Researcher: The target is an SRPBCC family protein from Flavobacteriaceae.

Target sequence: MKYTIQVTINTPVEECFKLLDDHENMKHWQEGLVSYEHISGDPGKVNAKMKLNYKFGKRKMSLIETITFKEKNKAFHFNFDAKGMHNIQQNFFEAIDNNTTQWTSVNEFVPTNFAMRMMALLMPKAFRKQSEKYLTDFKNFAENGTSLAK

Starting binder: SPISFLRTIKEMLRNPDAGGNFYELYIELNDEFDKNPEVKSDLESFLKEVEDIGSEEEVRKRLMEFLDEMEKREEKKQ

Computed backbone of the complex, before any changes:
Amino acid sequence: MKYTIQVTINTPVEECFKLLDDHENMKHWQEGLVSYEHISGDPGKVNAKMKLNYKFGKRKMSLIETITFKEKNKAFHFNFDAKGMHNIQQNFFEAIDNNTTQWTSVNEFVPTNFAMRMMALLMPKAFRKQSEKYLTDFKNFAENGTSLAK
Amino acid sequence: SPISFLRTIKEMLRNPDAGGNFYELYIELNDEFDKNPEVKSDLESFLKEVEDIGSEEEVRKRLMEFLDEMEKREEKKQ
Repeated sequence: MKYTIQVTINTPVEECFKLLDDHENMKHWQEGLVSYEHISGDPGKVNAKMKLNYKFGKRKMSLIETITFKEKNKAFHFNFDAKGMHNIQQNFFEAIDNNTTQWTSVNEFVPTNFAMRMMALLMPKAFRKQSEKYLTDFKNFAENGTSLAK
Repeated sequence: SPISFLRTIKEMLRNPDAGGNFYELYIELNDEFDKNPEVKSDLESFLKEVEDIGSEEEVRKRLMEFLDEMEKREEKKQ
């Protein structure tokens, strides 16, 4: 399942990229994130792997994030792996002007088990909607300092 | 129960834009499949039968028909 989402952020591209590049900021815009830990590779470099731990109500989930490409202020691409899914995410950043960034996120969501294939069939827009929320929450964080952290 | 779970799946199929966190819904769905192994097995077979159908709309239509037949079978067991 492939989709492209886009958000316009009233923040300079250099600042957006710096905020994204610092994993301590993820708690401000990623709902449910409780911790992260480095697994392998050079932190912040291509092929670095990080485990992201989430809690939603009483339910826990972990993702493995792999950096697949990085070009300062232009591109930041990842693979995400969890039980039952693989996501290929390509993020492109463009300065609209000195104070405005366009973030384009190109995604491929790949179910890898039965339950996730059923989820994709029953609710085909659900993963896209979750991704749109993350982009919107980042926009709010970057523009206004709005934080999901408690 | 199998009938209750089948009705839940049909409701999800009818209301694909219903809110909720994607990962939480996935975990709940997976848990219900583990509790209902016959439903899981039948739907695994369904997914194999439709794997070469390129139209999501056609697959979703056939899924609703398949779920209706599964529910009828479960009702006859009562």

Modeller: All structures and effects here are computed, not measured by experiment.

Researcher: Rate F22W/L29Y in the binder: helps, hurts, or neutral?

Modeller: It hurts predicted binding badly, so the starting design stays. In the binder's second helix, Trp22 reaches target Met85 but gives up Phe22's contacts with Phe109, Met119 and Gln130, including a backbone hydrogen bond. Leu29 lies against target Met118, Met119 and Leu122, whereas Tyr29 keeps only Met119. The larger rings may fit poorly, though either swap could be responsible.

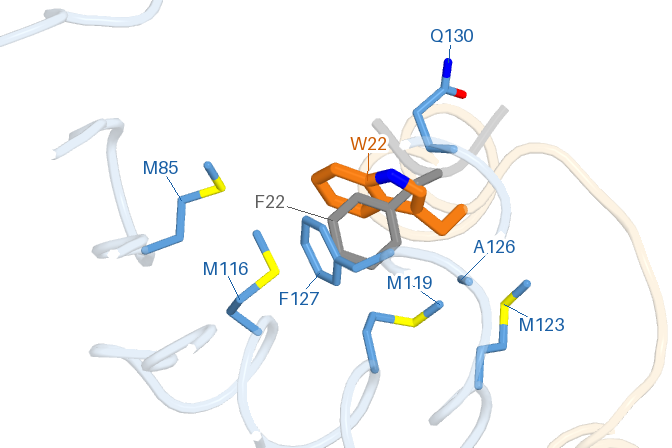
F22W beside target Met85, Met116, Ala126 and Phe127, with the old side chain gray, the new one orange and target residues blue. Each close-up shows one of several predicted models, with close polar atoms joined by dashes; the text counts only contacts that most of the models share.

Researcher: State whether I27L is favourable or unfavourable for binding.

Modeller: Favourable, the predictions say, and it becomes the running best. Both side chains rest against target Arg59 from the second helix. Elsewhere, binder Asn21 gains a hydrogen bond to target Glu31, while binder Leu29 loses touch with Leu122. Leucine generally suits a helix better than isoleucine, which may contribute.

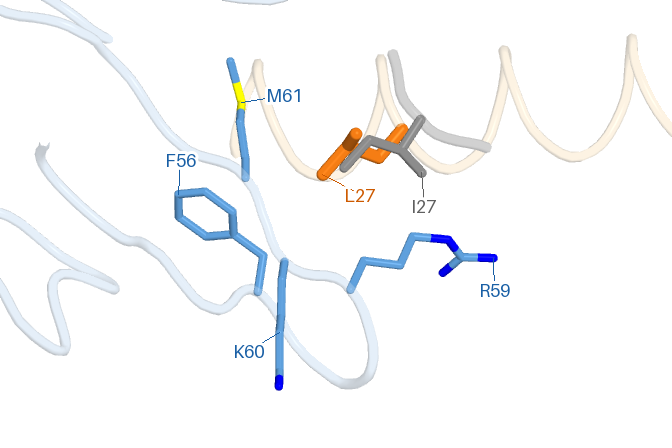
I27L with target Phe56, Arg59 and Met61.

Researcher: Before I put E44Q on the order sheet, tell me: does it hurt binding to the target?

Modeller: No, it's predicted to be essentially neutral, and the running best stands. Glutamine meets target Phe114 from the third helix just as glutamate does, so the charge seems unimportant.

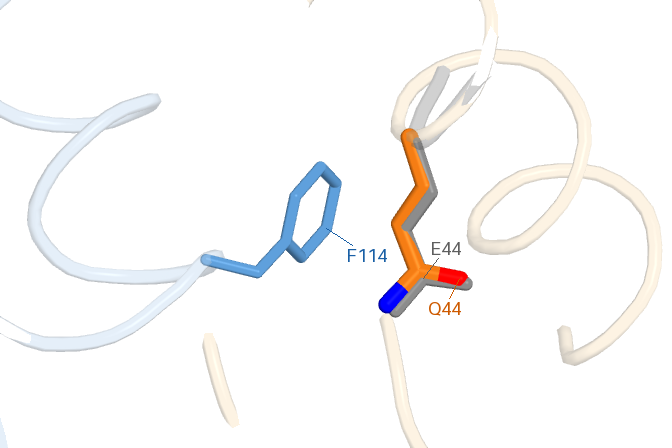
E44Q next to target Phe114.

Researcher: Is the M12F/D17L variant a weaker or stronger partner for the target?

Modeller: Much weaker, in the model, so it is dropped. Phe12, in the first helix, keeps methionine's contacts with target Leu122 and Met123. In the following loop, Leu17 cannot replace Asp17's salt bridge to target Lys129 and hardly reaches that residue. The lost charge pair is a plausible cause, but the rigid ring at 12 could also cost something.

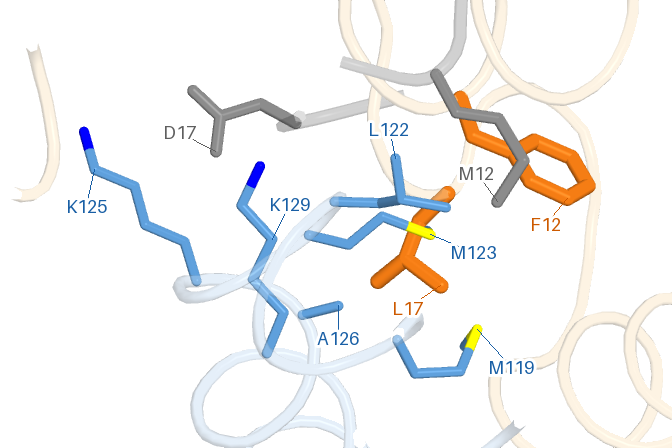
M12F/D17L with target Leu122, Met123 and Lys129.

Researcher: How would you rate E28Y?

Modeller: Neutral in the prediction, and not kept. Tyrosine still leans on target Arg59 from the second helix but loses glutamate's salt bridge. Binder Leu27 also picks up target Met61, which might compensate.

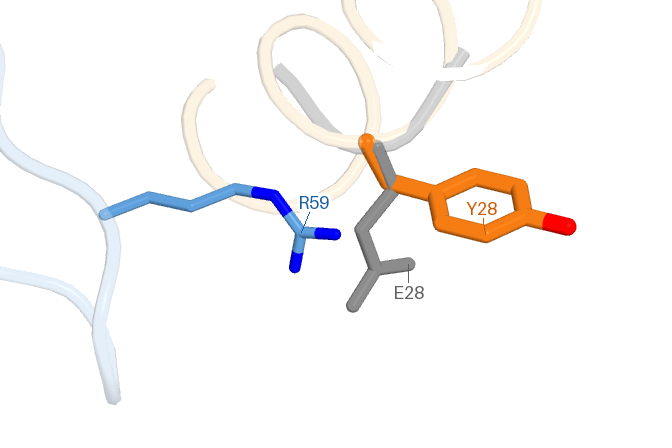
E28Y beside target Arg59.

Researcher: And is E28Q favourable or unfavourable?

Modeller: Neither; its computed effect looks neutral, so Glu28 stays. Glutamine also keeps the Arg59 contact without the salt bridge, this time with no gain elsewhere. That suggests this charge pair is dispensable.

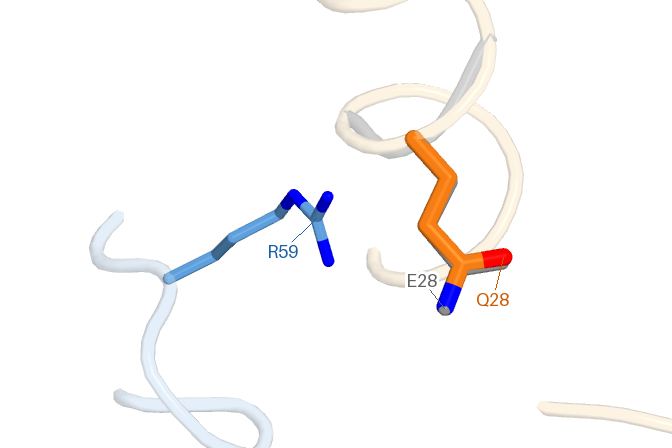
E28Q beside target Arg59.

Researcher: Would D31E hurt binding?

Modeller: No, I expect essentially no change, and we keep the binder's Asp31. Further along the same helix, the longer glutamate preserves the salt bridge to target Arg59 and adds some packing against it, without evident benefit.

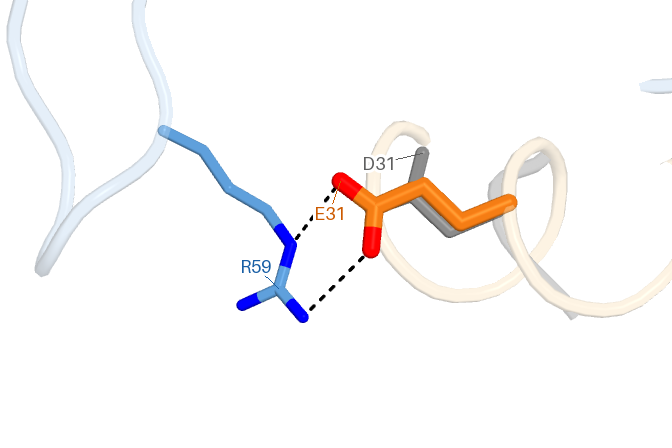
D31E with target Arg59.

Researcher: Does F22P/Y23W make a weaker or stronger partner?

Modeller: Stronger, it appears from the predictions, and this is now the running best, with Leu27 retained. Pro22 keeps target Ala126, Phe127 and Gln130 but gives up Phe109, Met116, Met119 and the backbone hydrogen bond. Trp23 holds tyrosine's contacts with target Phe56, Met61, Met85 and Phe127, trading Gln130 and Tyr134 for Leu63, Ala82 and Met116. Binder Leu27 gains Met61, while the Asn21 hydrogen bond to target Gln130 and the Glu28 salt bridge go.

The indole probably fills this hydrophobic pocket more fully, while proline, well suited to the start of a helix, may leave it room. Neither swap appears alone, so the credit belongs to the pair.

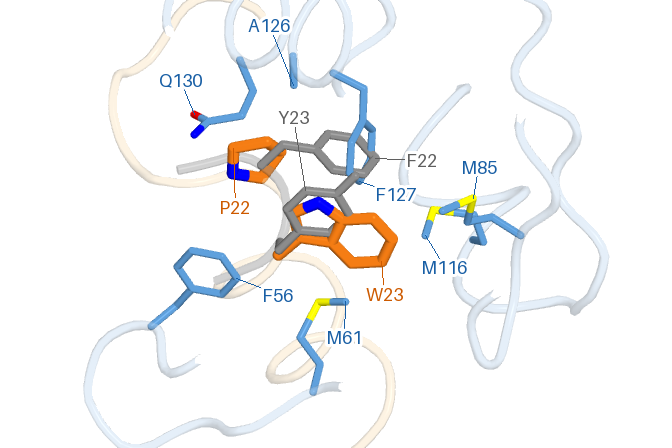
F22P/Y23W among target Phe56, Met61, Met85, Met116, Ala126, Phe127 and Gln130.

Researcher: Rate N30F: helps, hurts, or neutral?

Modeller: Neutral, as modelled, so it isn't adopted. The ring keeps asparagine's contact with target Ala115 and extends from the second helix to Lys83. Extra surface here apparently adds little.

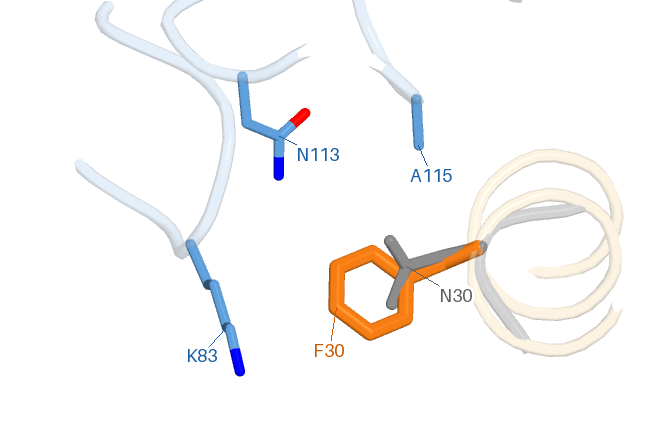
N30F near target Lys83 and Ala115.

Researcher: Is L13V favourable or unfavourable for binding?

Modeller: Neither, by the calculation, and Leu13 remains. The shorter valine in the first helix only grazes target Leu122, and binder Leu63 loses target Met118. Those losses seem tolerable, perhaps because other binder residues still cover both.

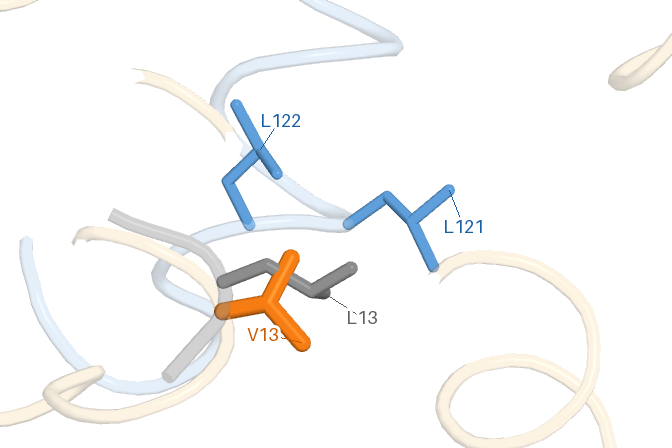
L13V with target Leu121 and Leu122.

Researcher: Before I order E44A, does it hurt binding?

Modeller: No, it's expected to be about neutral, leaving the running best unchanged. Even alanine touches target Phe114. Together with the glutamine candidate, this suggests that the outer part of the side chain contributes little.

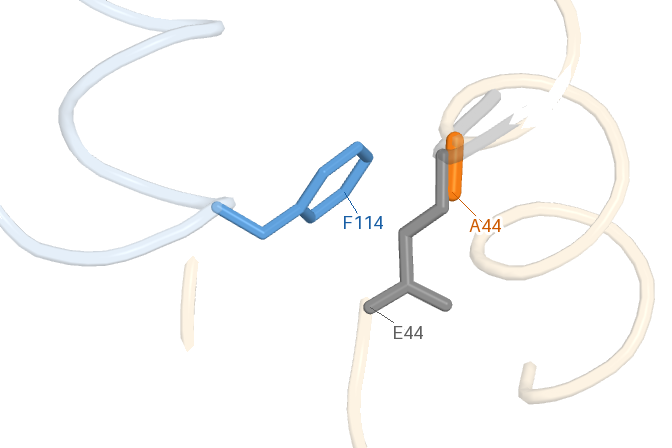
E44A next to target Phe114.

Researcher: Is the I9M variant weaker or stronger?

Modeller: Apparently neither in predicted binding, so Ile9 stays. Methionine provides the same hydrophobic contact from the first helix to target Leu122. Binder Arg60 newly touches target Pro124, to no clear advantage.

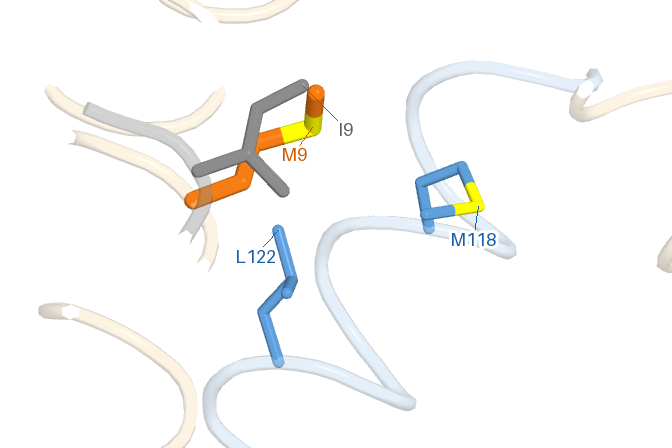
I9M with target Met118 and Leu122.

Researcher: Does L29A/L43K help, hurt, or make no difference?

Modeller: It hurts the computed binding severely and is discarded. Ala29 merely brushes target Ala115 and Met118, abandoning leucine's snug contact with Met118, Met119 and Leu122. Lys43, in the third helix, keeps target Phe114 but loses Met118. Binder Asp34 gains a salt bridge to target Lys83, while Asp17 loses its bridge to Lys129, among other shifts. Opening a gap and putting a charge beside this greasy target helix could both be costly.

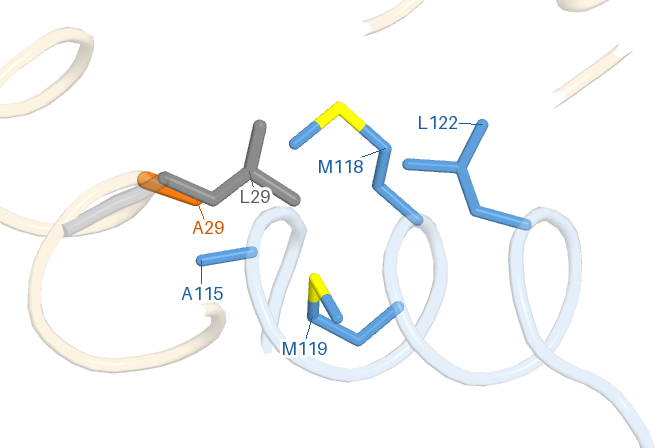
L29A with target Ala115, Met118, Met119 and Leu122.

Researcher: State whether Y26H/L29N is favourable or unfavourable.

Modeller: Strongly unfavourable in the model, so the running best holds. In the second helix, Tyr26 hydrogen-bonds to target Asn113 and the backbone of Lys83. The shorter histidine loses both bonds, though it keeps Ala115 and Met116 and adds Met119. Polar Asn29 scarcely reaches target Met119 and Leu122. Tyrosine, alanine and asparagine at 29 all accompany large predicted losses, which suggests leucine's shape and hydrophobicity matter, but each comes with another swap.

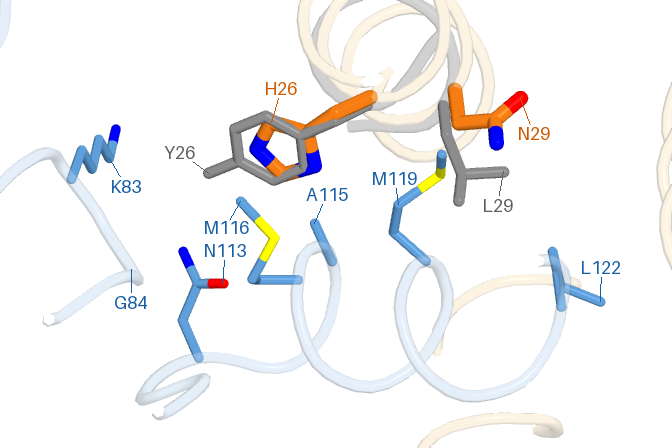
Y26H/L29N with target Lys83, Asn113, Ala115, Met116, Met119 and Leu122.

Researcher: If I order L25I, does binding suffer?

Modeller: No, the prediction is essentially neutral, and we stay with Leu25. Either isomer sits against target Met119 and Met123 from the second helix, and those flexible methionines may accommodate both shapes.

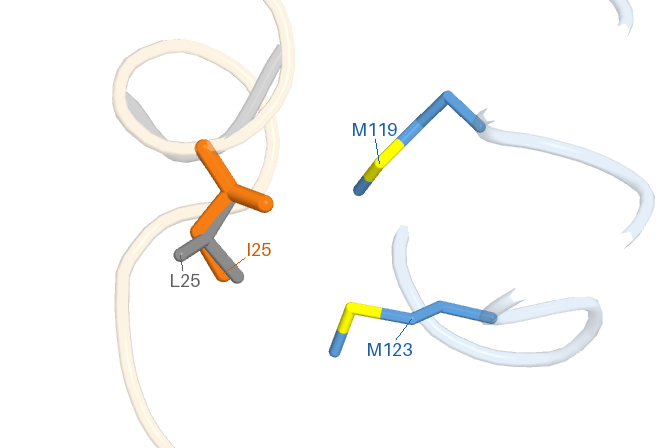
L25I against target Met119 and Met123.

Researcher: Is E24V a weaker or stronger partner?

Modeller: Neither, as far as the model shows, so it isn't carried forward. Valine keeps glutamate's contact with target Phe56, near the start of the second helix. The hydrogen bond from binder Asn21 to target Glu31 disappears, as does Leu27's contact with Met61, so neither looks essential.

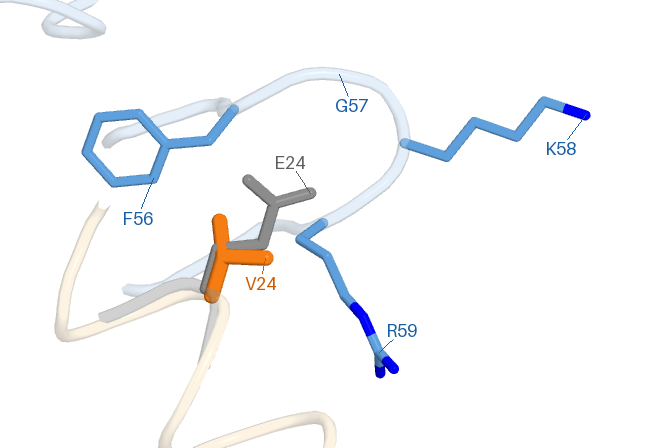
E24V near target Phe56 and Arg59.

Researcher: Rate P16I: helps, hurts, or neutral?

Modeller: It hurts, with a large predicted loss, so Pro16 stays. This loop proline only skims target Leu122, Met123 and Pro124, while isoleucine settles against Pro124. Binder Trp23 gains target Phe109, but Asp17 loses its Lys129 salt bridge and Leu43 loses Met118. The direct contacts don't explain the drop; proline may hold the loop in a shape that positions Asp17.

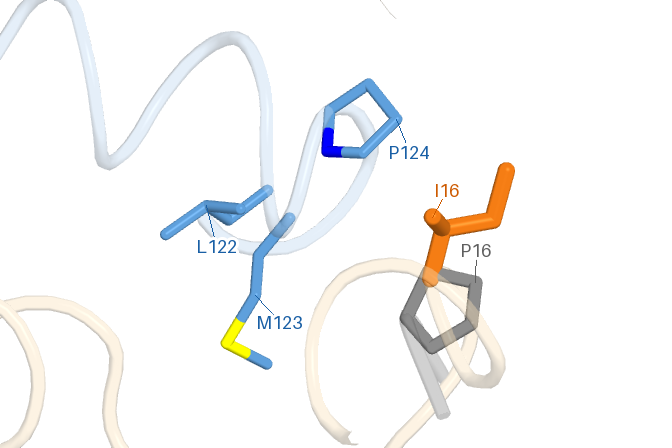
P16I with target Leu122, Met123 and Pro124.

Researcher: Which design comes out best overall?

Modeller: The one carrying F22P/Y23W/I27L. It is predicted to bind far better than the start, with a confidently modelled interface.

Final binder: SPISFLRTIKEMLRNPDAGGNPWELYLELNDEFDKNPEVKSDLESFLKEVEDIGSEEEVRKRLMEFLDEMEKREEKKQ

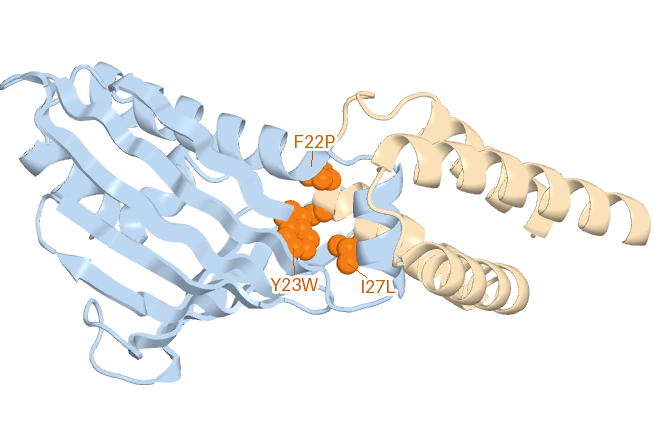
The final complex, with the target pale blue, the binder pale orange and the side chains that differ from the start as orange spheres.

Researcher: What does this target want from a binder?

Modeller: The predictions favour a hydrophobic interface centred on the binder's second helix. They prefer Trp23, paired with Pro22, in the pocket around target Phe56, Met61, Met85 and Phe127, and Leu27 against Arg59 and Met61. Binder Leu29 and Leu43 cover the target helix around Met118, with leucine or isoleucine at 25 beside Met119 and Met123.

They also favour keeping Pro16 in the binder's loop and, on evidence from paired swaps only, Asp17 opposite target Lys129 and Tyr26 for its hydrogen bonds. Binder positions 9, 13, 24, 28, 30, 31 and 44 tolerate the replacements tried, without gain. Avoid disturbing that loop, putting small, polar or bulky aromatic residues at 29, or placing a charge at 43, bearing in mind that those last two cautions also rest on paired swaps.